# Interface mutations in a nanobody designed against a bacterial cupin

The target is a cupin type-2 domain-containing protein from the bacterial candidate phyla, possibly a single domain of it: MYAKKFEDTKFEEQFGNEYNILLPKEMTESLQLALVKVKRGSLTPKHTHEDEEQAYIILKGSGIVRLNDEEEKVGEGMIVYIPRETEHEIKNTGEDELTYIYVANWPSAQ

The starting binder is a nanobody (VHH) of 122 residues: QVQLVESGGGLVQAGGSLRLSCAASGLTFSDYIMGWFRQAPGKEREFVAAIDDDGDTGYADSVKGRFTISRDNSKNTQYLQMNSLKPEDTAVYYCAALRPKYSGPIYEFDYWGQGTQVTVSS

Modelled complex:
């Protein structure tokens, strides 16, 4: 059985942001989960996932999510769906840390 | 074949400055997110700084305000200006490159240099 507290998962720091790999891809059939903390003024590089669809679940703070040319303000309790082959970016536009759960599923990568 | 070659490392006294360079071949710099990582003896490699294809930058908390990353796409070169150096900055510094298309929540850099030693004496 895999059951862990967030603090007991693999921790990474990149671009001034913090990442906890809650559910690593290699331990599942098709799921990934991560906790992401975006600090004010940190780099959030835009990117595209070819074989993954994703969702963000906003836990704390506020920001802007961009999918291709479309933008939306996001805050606590909001979800964002990100289709495959979609350029996306999330920015912290608030005064506090922006925290969200990253969810991905890639079983239809065929 | 992609190659990343670091230079500019050396010995410097605390409070001093160094400028690292990373020259790339086999890739077009403007397509990549570029980064610097470092590894001290007996420790895991850690993130230092990154600069994306639009020129936006990010830094680890431990170096923010002291280090500045930059890039010159016409020379396929990135730089790390390191000021106010401390003994804890002593490490092998690695250049890294990432295409913006990848899988997973963590940015896993695709290409790595062989590293350059930076030693900061008290």
């Amino acid at each position: 059985m895999y059951a862990k507290k967030f603090e007991d998962t693999k921790f990474e720091e990149q671009f001034g942001n913090e990442y906890n790999i809650l559910l690593p891809k290699e331990m599942t059939e098709s799921l990934q989960l991560a906790l992401v903390k975006v600090k004010r003024g940190s780099l959030t590089p835009k990117h595209t996932h070819e074989d993954e669809e994703q969702a963000y679940i906003i836990l704390k703070g506020s920001g802007i999510v961009r999918l291709n040319d479309e933008e939306e303000k996001v805050g606590e309790g909001m979800i964002v769906y990100i289709p495959r082959e979609t350029e996306h970016e999330i920015k912290n536009t608030g005064e506090d840390e922006l925290t969200y759960i990253y969810v991905a599923n890639w079983p239809s990568a065929q | 074949q992609v190659q990343l070659v670091e230079s500019g490392g050396g010995l410097v006294q605390a409070g001093g400055s160094l400028r690292l360079s990373c020259a790339a071949s086999g890739l077009t710099f403007s397509d990549y997110i570029m980064g610097w990582f470092r590894q001290a003896p007996g420790k895991e490699r850690e993130f230092v700084a990154a600069i994306d294809d639009d020129g936006d930058t990010g830094y680890a908390d431990s170096v923010k305000g002291r280090f500045t990353i930059s890039r010159d796409n016409s020379k396929n070169t990135q730089y790390l200006q390191m000021n106010s150096l401390k003994p804890e900055d002593t490490a092998v510094y690695y250049c890294a490159a990432l295409r913006p298309k990848y899988s997973g929540p963590i940015y896993e850099f695709d290409y790595w240099g062989q590293g350059t030693q930076v030693t900061v004496s008290s």

All structures and outcomes here are computed predictions, and none comes from a laboratory measurement. Residues are numbered sequentially along each chain, not by an antibody scheme.

The site on the target includes loops bearing Phe15, Leu43 and Pro45, a polar stretch from His47 to Glu52, and a strand surface that includes Tyr19, Ile21, Gln32, Ala34 and Tyr102. The nanobody's CDR2 lies by Phe15 and Leu43, while its CDR3 reaches all three regions. Each mutant is made from, and compared with, the working design, meaning the best sequence so far.

## CDR2 and CDR3 around target Phe15 and His47

The mutant Ala50Ile + Ile51Leu + Asp52Glu, in CDR2, is predicted to be severely damaging. In the starting design, Ala50 rests against target Phe15, Asp52 lies against target Leu43, and Ile51 only grazes that leucine. The mutant cannot be placed reliably on the target, so its contacts are unknown. A branched isoleucine may crowd Phe15 where a methyl group fits, but the three mutations cannot be judged separately.

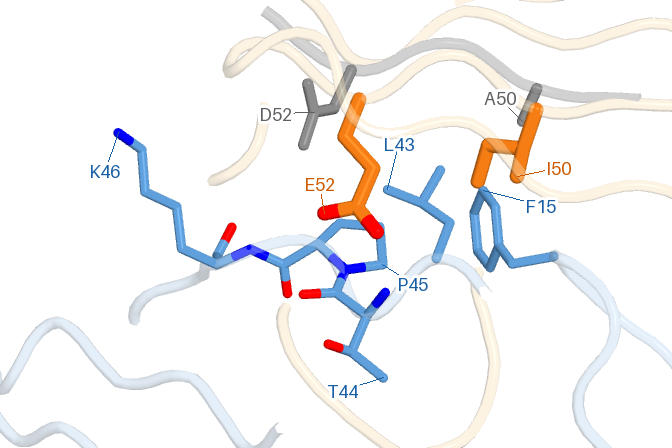
Asp52Glu and Ala50Ile are laid onto the earlier design's pose near target Phe15, Leu43 and Lys46, with old side chains gray, new ones orange and target residues blue. In every panel, a dashed line is a polar contact in that particular model; the description keeps to bonds found in a majority of the models.

For Ser103His + Tyr107Leu, in CDR3, the predicted effect is strongly negative. Ser103 normally hydrogen-bonds to target Lys25 and Glu52. Tyr107 sits against target Phe15, Pro45 and His47, and hydrogen-bonds to His47 and the Pro45 backbone. No dependable complex emerges for the mutant. Histidine may be too large for the serine's polar niche, or leucine may fit the tyrosine's site poorly.

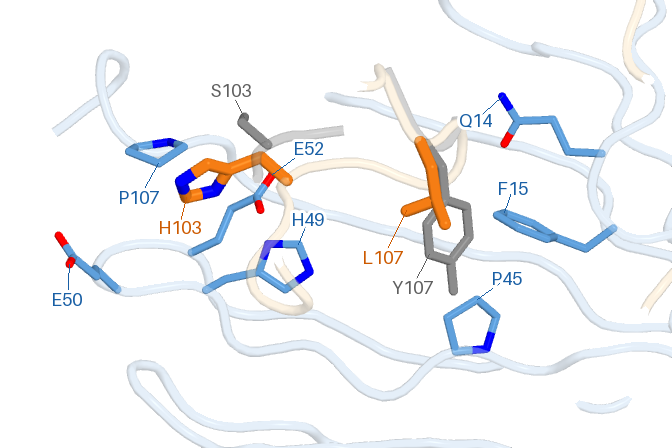
Tyr107Leu and Ser103His are shown with target Gln14, Phe15, Pro45, His49 and Glu52.

The CDR3 mutant Lys101Arg + Gly104Ser + Glu108Asp is inferior by the score. Lys101 forms a salt bridge with target Glu50, whereas arginine, despite its matching charge, only brushes target Thr48 and His49. The backbone hydrogen bond from Gly104 to target Glu52 gives way to a faint contact between serine and target Gln32. Position 108 has no consistent partner in either form. Hydrogen bonds also vanish between binder Ser103 and target Glu52, binder Tyr107 and target Pro45, and binder Asp61 and target Glu13. New contacts with target Tyr102 and Tyr19 apparently do not compensate. The pattern suggests a shifted loop, perhaps because glycine allows a backbone shape that serine disfavors.

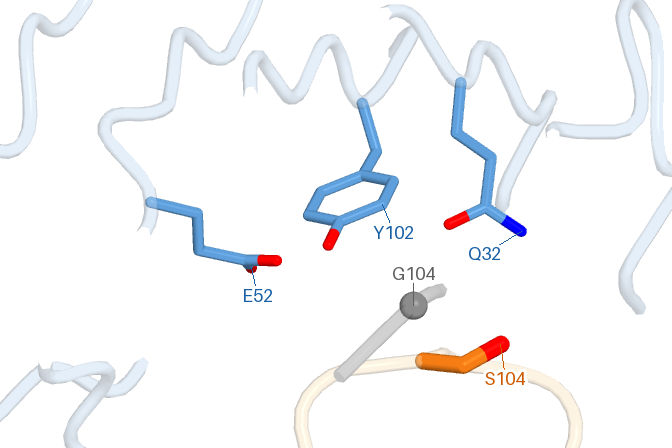
Gly104Ser is shown with target Gln32, Glu52 and Tyr102.

Tyr102Val + Tyr107Pro, also in CDR3, is predicted to be tolerated, scoring about level with the starting design. Val102 keeps the backbone hydrogen bond to target His49, adds one to the Thr48 backbone, and settles against His47 and His49. Pro107 still meets target Phe15 and Pro45 but gives up the tyrosine's hydrogen bonds, while binder Ile106 gains contact with target Gln14. Gains at 102 may offset losses at 107, or both may be minor. Neither mutation is carried forward.

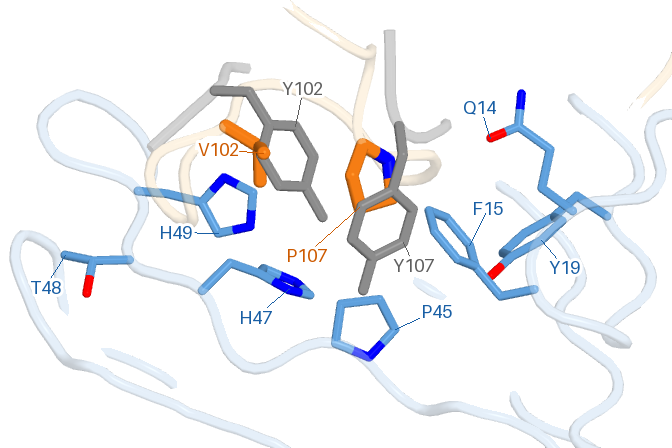
Tyr107Pro and Tyr102Val are shown with target Phe15, Pro45, His47, Thr48 and His49.

Tyr59Glu + Pro105Gln, spanning CDR2 and CDR3, is far inferior by the score. Tyr59 originally shares a main-chain hydrogen bond with target Gly16, and Pro105 lies on target Gln32, Ala34 and Tyr102. The mutant has no trustworthy placement. A long, polar glutamine plausibly suits that strand surface less well than a compact nonpolar residue, although the new charge at 59 could also be responsible.

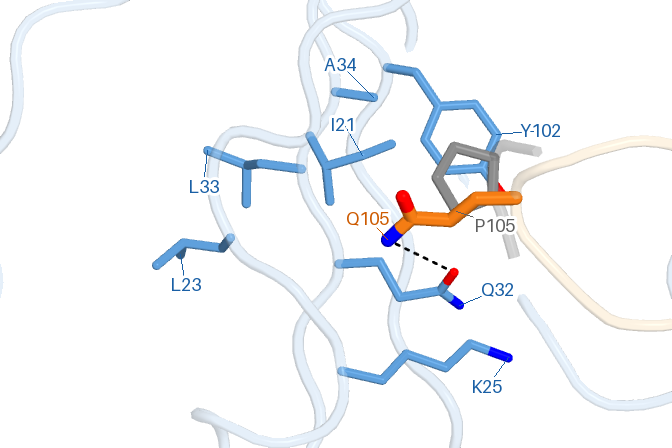
Pro105Gln is shown with target Ile21, Gln32, Ala34 and Tyr102.

Asp56Glu + Tyr107Phe + Glu108Arg is predicted to be highly damaging. Before mutation, Asp56 in CDR2 only skims target Leu43, and Glu108 has no stable target contact. Phenylalanine keeps the ring at 107 but lacks the hydroxyl needed for side-chain hydrogen bonds to target Pro45 and His47, while arginine reverses the charge at 108. With no reliable model of the mutant complex, the cause remains open.

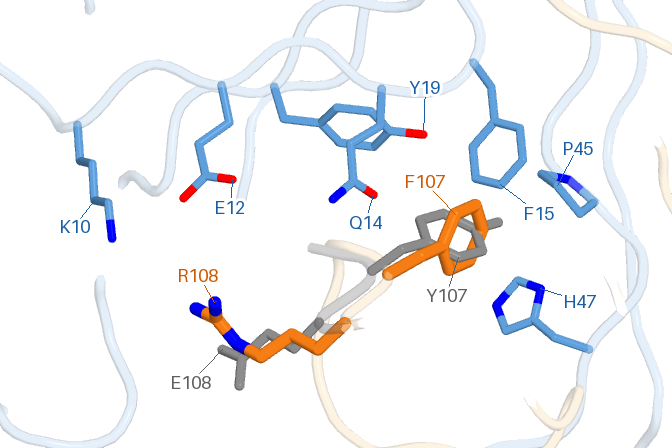
Tyr107Phe and Glu108Arg are shown with target Lys10, Glu12, Phe15, Pro45 and His47.

The CDR2 pair Asp52Asn + Gly58Ser has a strongly negative predicted effect. Asp52 contacts target Leu43, and Gly58 lies just within reach of target Phe15 and Leu43. The mutations remove a charge and add a small polar group beside these nonpolar residues, and the binder's position becomes uncertain. The original contacts do not explain so large a loss.

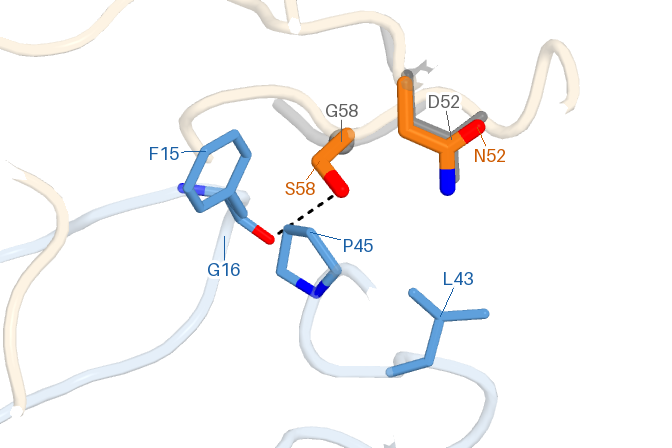
Gly58Ser and Asp52Asn are shown with target Phe15, Gly16, Leu43 and Pro45.

## Binder positions 58 and 107 beside target Pro45

Tyr107Met alone is predicted to be tolerated, with essentially no change in score. Methionine keeps the backbone hydrogen bond to target Gln14 and lies along Gln14, Phe15 and Pro45. The tyrosine's side-chain hydrogen bonds disappear, as do the contacts of binder Asp52 with target Leu43 and binder Phe109 with target Phe15. Neither the hydroxyl nor the ring at 107 therefore seems essential, provided the replacement fits this nonpolar surface. The starting sequence remains the working design.

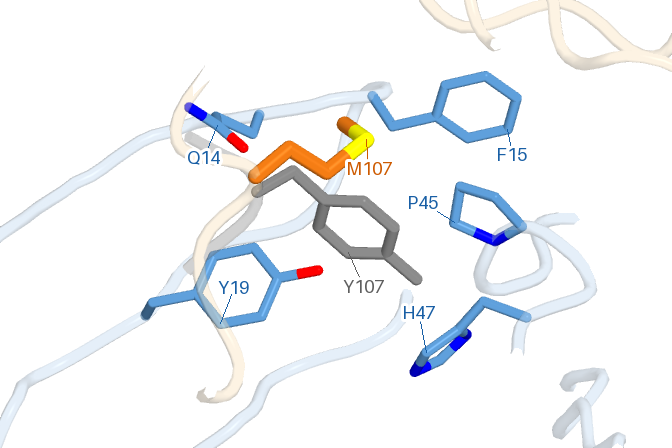
Tyr107Met is shown with target Gln14, Phe15, Tyr19, Pro45 and His47.

Gly58Trp + Tyr102Ile + Tyr107Met is predicted to be advantageous and becomes the working design. Where glycine offers almost no contact, Trp58 covers target Phe15, Leu43 and Pro45 and hydrogen-bonds to the Leu43 backbone. Ile102, like valine before it, rests on target His47 and His49 and adds a main-chain bond to Thr48. Met107 touches target Gln14, Phe15, Pro45 and His47.

Nearby, binder Asp56 replaces Asp52 against target Leu43 and now sits close to the like-charged target Glu89. Binder Pro100 gains contact with target His47, while framework residues Phe47 and Asp61 lose, respectively, a contact with target Gln14 and a hydrogen bond to Glu13. Because Tyr107Met is neutral alone, the gain probably arises at 58, 102 or both. Tryptophan is chemically well suited to its patch, offering a broad nonpolar face together with a hydrogen-bond donor.

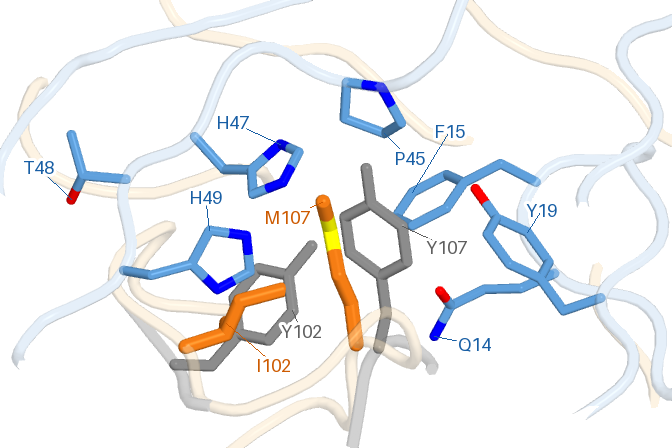
Tyr107Met and Tyr102Ile are shown with target Gln14, Phe15, Pro45, His47, Thr48 and His49.

Trp58Asp + Met107Thr is far inferior to the new working design by the score. Both original residues lie against target Phe15 and Pro45, and both replacements are shorter and more polar. No credible arrangement of the complex is found. Loss of nonpolar coverage is a likely reason, possibly compounded by the cost of burying a carboxylate at 58.

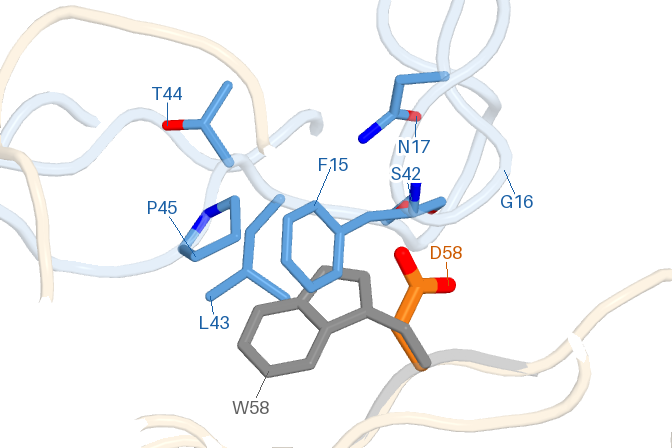
Trp58Asp is laid onto the earlier design's pose near target Phe15, Gly16, Leu43 and Pro45.

With Asp56Asn + Trp58Leu, the predicted effect is again strongly negative. Both positions contact target Leu43 in the working design, and the mutant's contacts cannot be determined. Asparagine should relieve any repulsion from target Glu89, which points tentatively to position 58. Leucine is nonpolar but has neither the breadth of the indole ring nor its ability to donate a hydrogen bond.

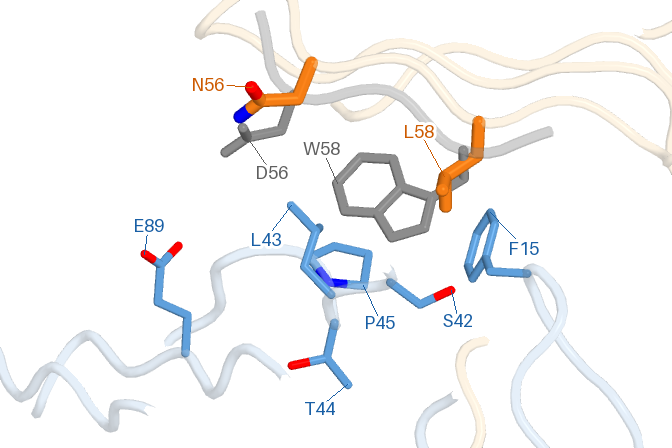
Trp58Leu and Asp56Asn are shown with target Phe15, Leu43, Pro45 and Glu89.

## The interface rim and the strand surface

Asp56Gln + Phe109Tyr is superior by the score, and both mutations are carried forward. Gln56 preserves the contact with target Leu43 without placing a negative charge beside Glu89. In CDR3, Tyr109 touches target Phe15 more lightly than phenylalanine does, and Met107 no longer presses against target Gln14. Since packing does not visibly improve, relief of charge repulsion is the more natural explanation, though neither mutation is tested alone.

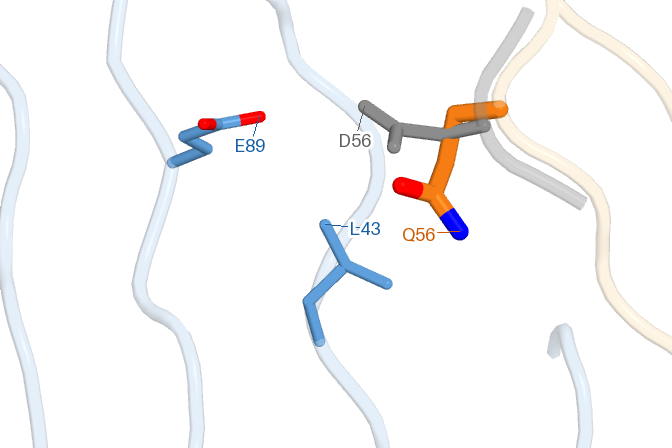
Asp56Gln is shown with target Leu43 and Glu89.

The single CDR3 mutation Pro105Val has a positive predicted effect and joins the working design. Valine retains the proline's contacts with target Gln32, Ala34 and Tyr102 and extends them to Tyr19. Its backbone also forms hydrogen bonds to target Gln14 and Gln32. Here the gain belongs to one mutation. Valine probably helps by remaining compact and nonpolar, unlike the glutamine tried earlier, while supplying the backbone NH that proline lacks.

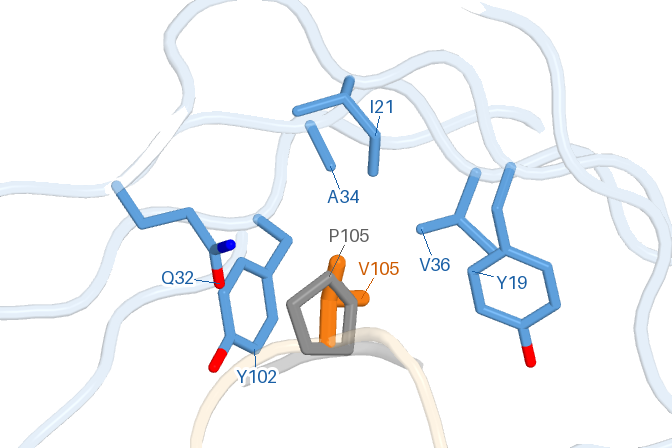
Pro105Val is shown with target Tyr19, Gln32, Ala34 and Tyr102.

## The surroundings of target Gln14 and Phe15

Ala50Ile + Leu98Tyr + Ile106Leu is predicted to be severely damaging. In the working design, Ala50 of CDR2 and Leu98 of CDR3 both abut target Phe15, while Ile106 lies across target Glu12, Gln14 and Ile21. The mutant yields no convincing complex. Enlarging the residues around Phe15 may leave its ring too little room, consistent with the earlier mutant containing Ala50Ile, but altered branching at 106 may also contribute.

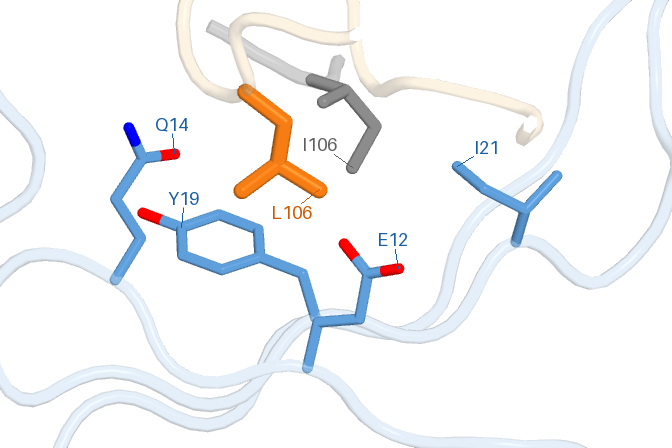
Ile106Leu is shown with target Glu12, Gln14, Tyr19 and Ile21.

Tyr109Gln on its own is greatly inferior by the score. Tyr109 makes only glancing contact with target Phe15, yet the mutant cannot be positioned with any certainty, so direct contacts do not account for the result. Because phenylalanine and tyrosine are both accommodated here, an aromatic ring may help to hold CDR3 in shape.

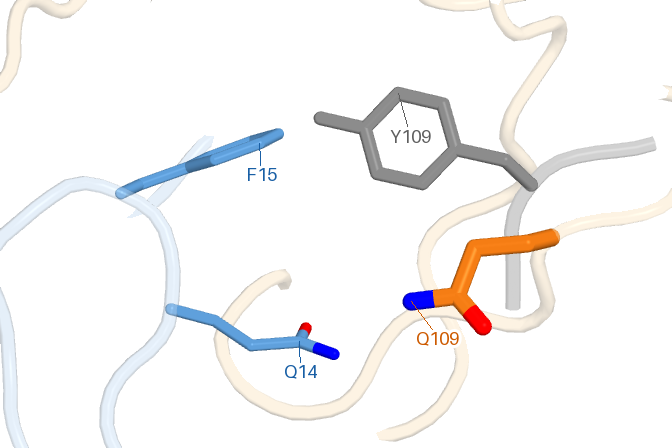
Tyr109Gln is shown with target Gln14 and Phe15.

For Trp58Ala + Lys101Asp + Met107Leu, the predicted effect is large and negative. Alanine removes the ring covering target Phe15, Leu43 and Pro45. Aspartate puts a negative charge where Lys101 meets target Glu50, and leucine introduces a branch where Met107 runs along target Gln14, Pro45 and His47. Any of these could be harmful, and there is no dependable mutant structure to distinguish among them. The working design is unchanged.

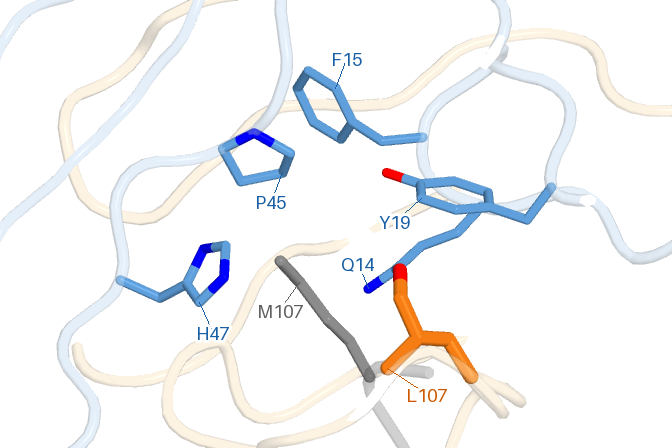
Met107Leu is shown with target Gln14, Phe15, Tyr19, Pro45 and His47.

## The whole interface

The best design overall carries Asp56Gln + Gly58Trp + Tyr102Ile + Pro105Val + Tyr107Met + Phe109Tyr. It is far superior to the starting nanobody by the score, and its interface is predicted with moderate confidence.

Its sequence is: QVQLVESGGGLVQAGGSLRLSCAASGLTFSDYIMGWFRQAPGKEREFVAAIDDDGQTWYADSVKGRFTISRDNSKNTQYLQMNSLKPEDTAVYYCAALRPKISGVIMEYDYWGQGTQVTVSS

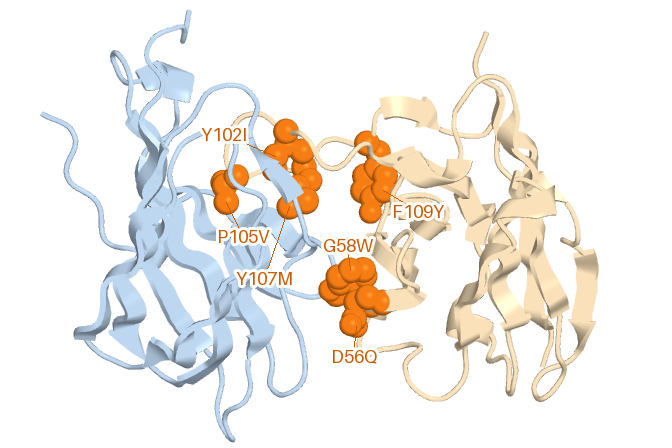
The final complex is shown with the target pale blue, the binder pale orange, and side chains that differ from the start as orange spheres.

The predictions favor a binder that covers target Phe15, Leu43 and Pro45 with well-fitted nonpolar groups: tryptophan at binder position 58, a small residue at 50, and methionine at 107, where tyrosine scores similarly in the starting background. Along CDR3 they favor branched nonpolar residues, with isoleucine at 102 against target His47 and His49, and valine at 105 on the strands, where its backbone can also hydrogen-bond. A neutral residue at 56 near target Glu89, lysine at 101 near target Glu50, the small Ser103 and Gly104, and an aromatic ring at 109 complete the pattern.

The predictions disfavor extra bulk at 50 and 98, smaller replacements for Trp58, acidic residues facing the target's Glu50 or Glu89, and glutamine at 105 or 109. The evidence is most direct for Val105, the tolerance of Met107 and the ring at 109, each tested by a single mutation. The other preferences are inferred from combined mutations and their modelled contacts.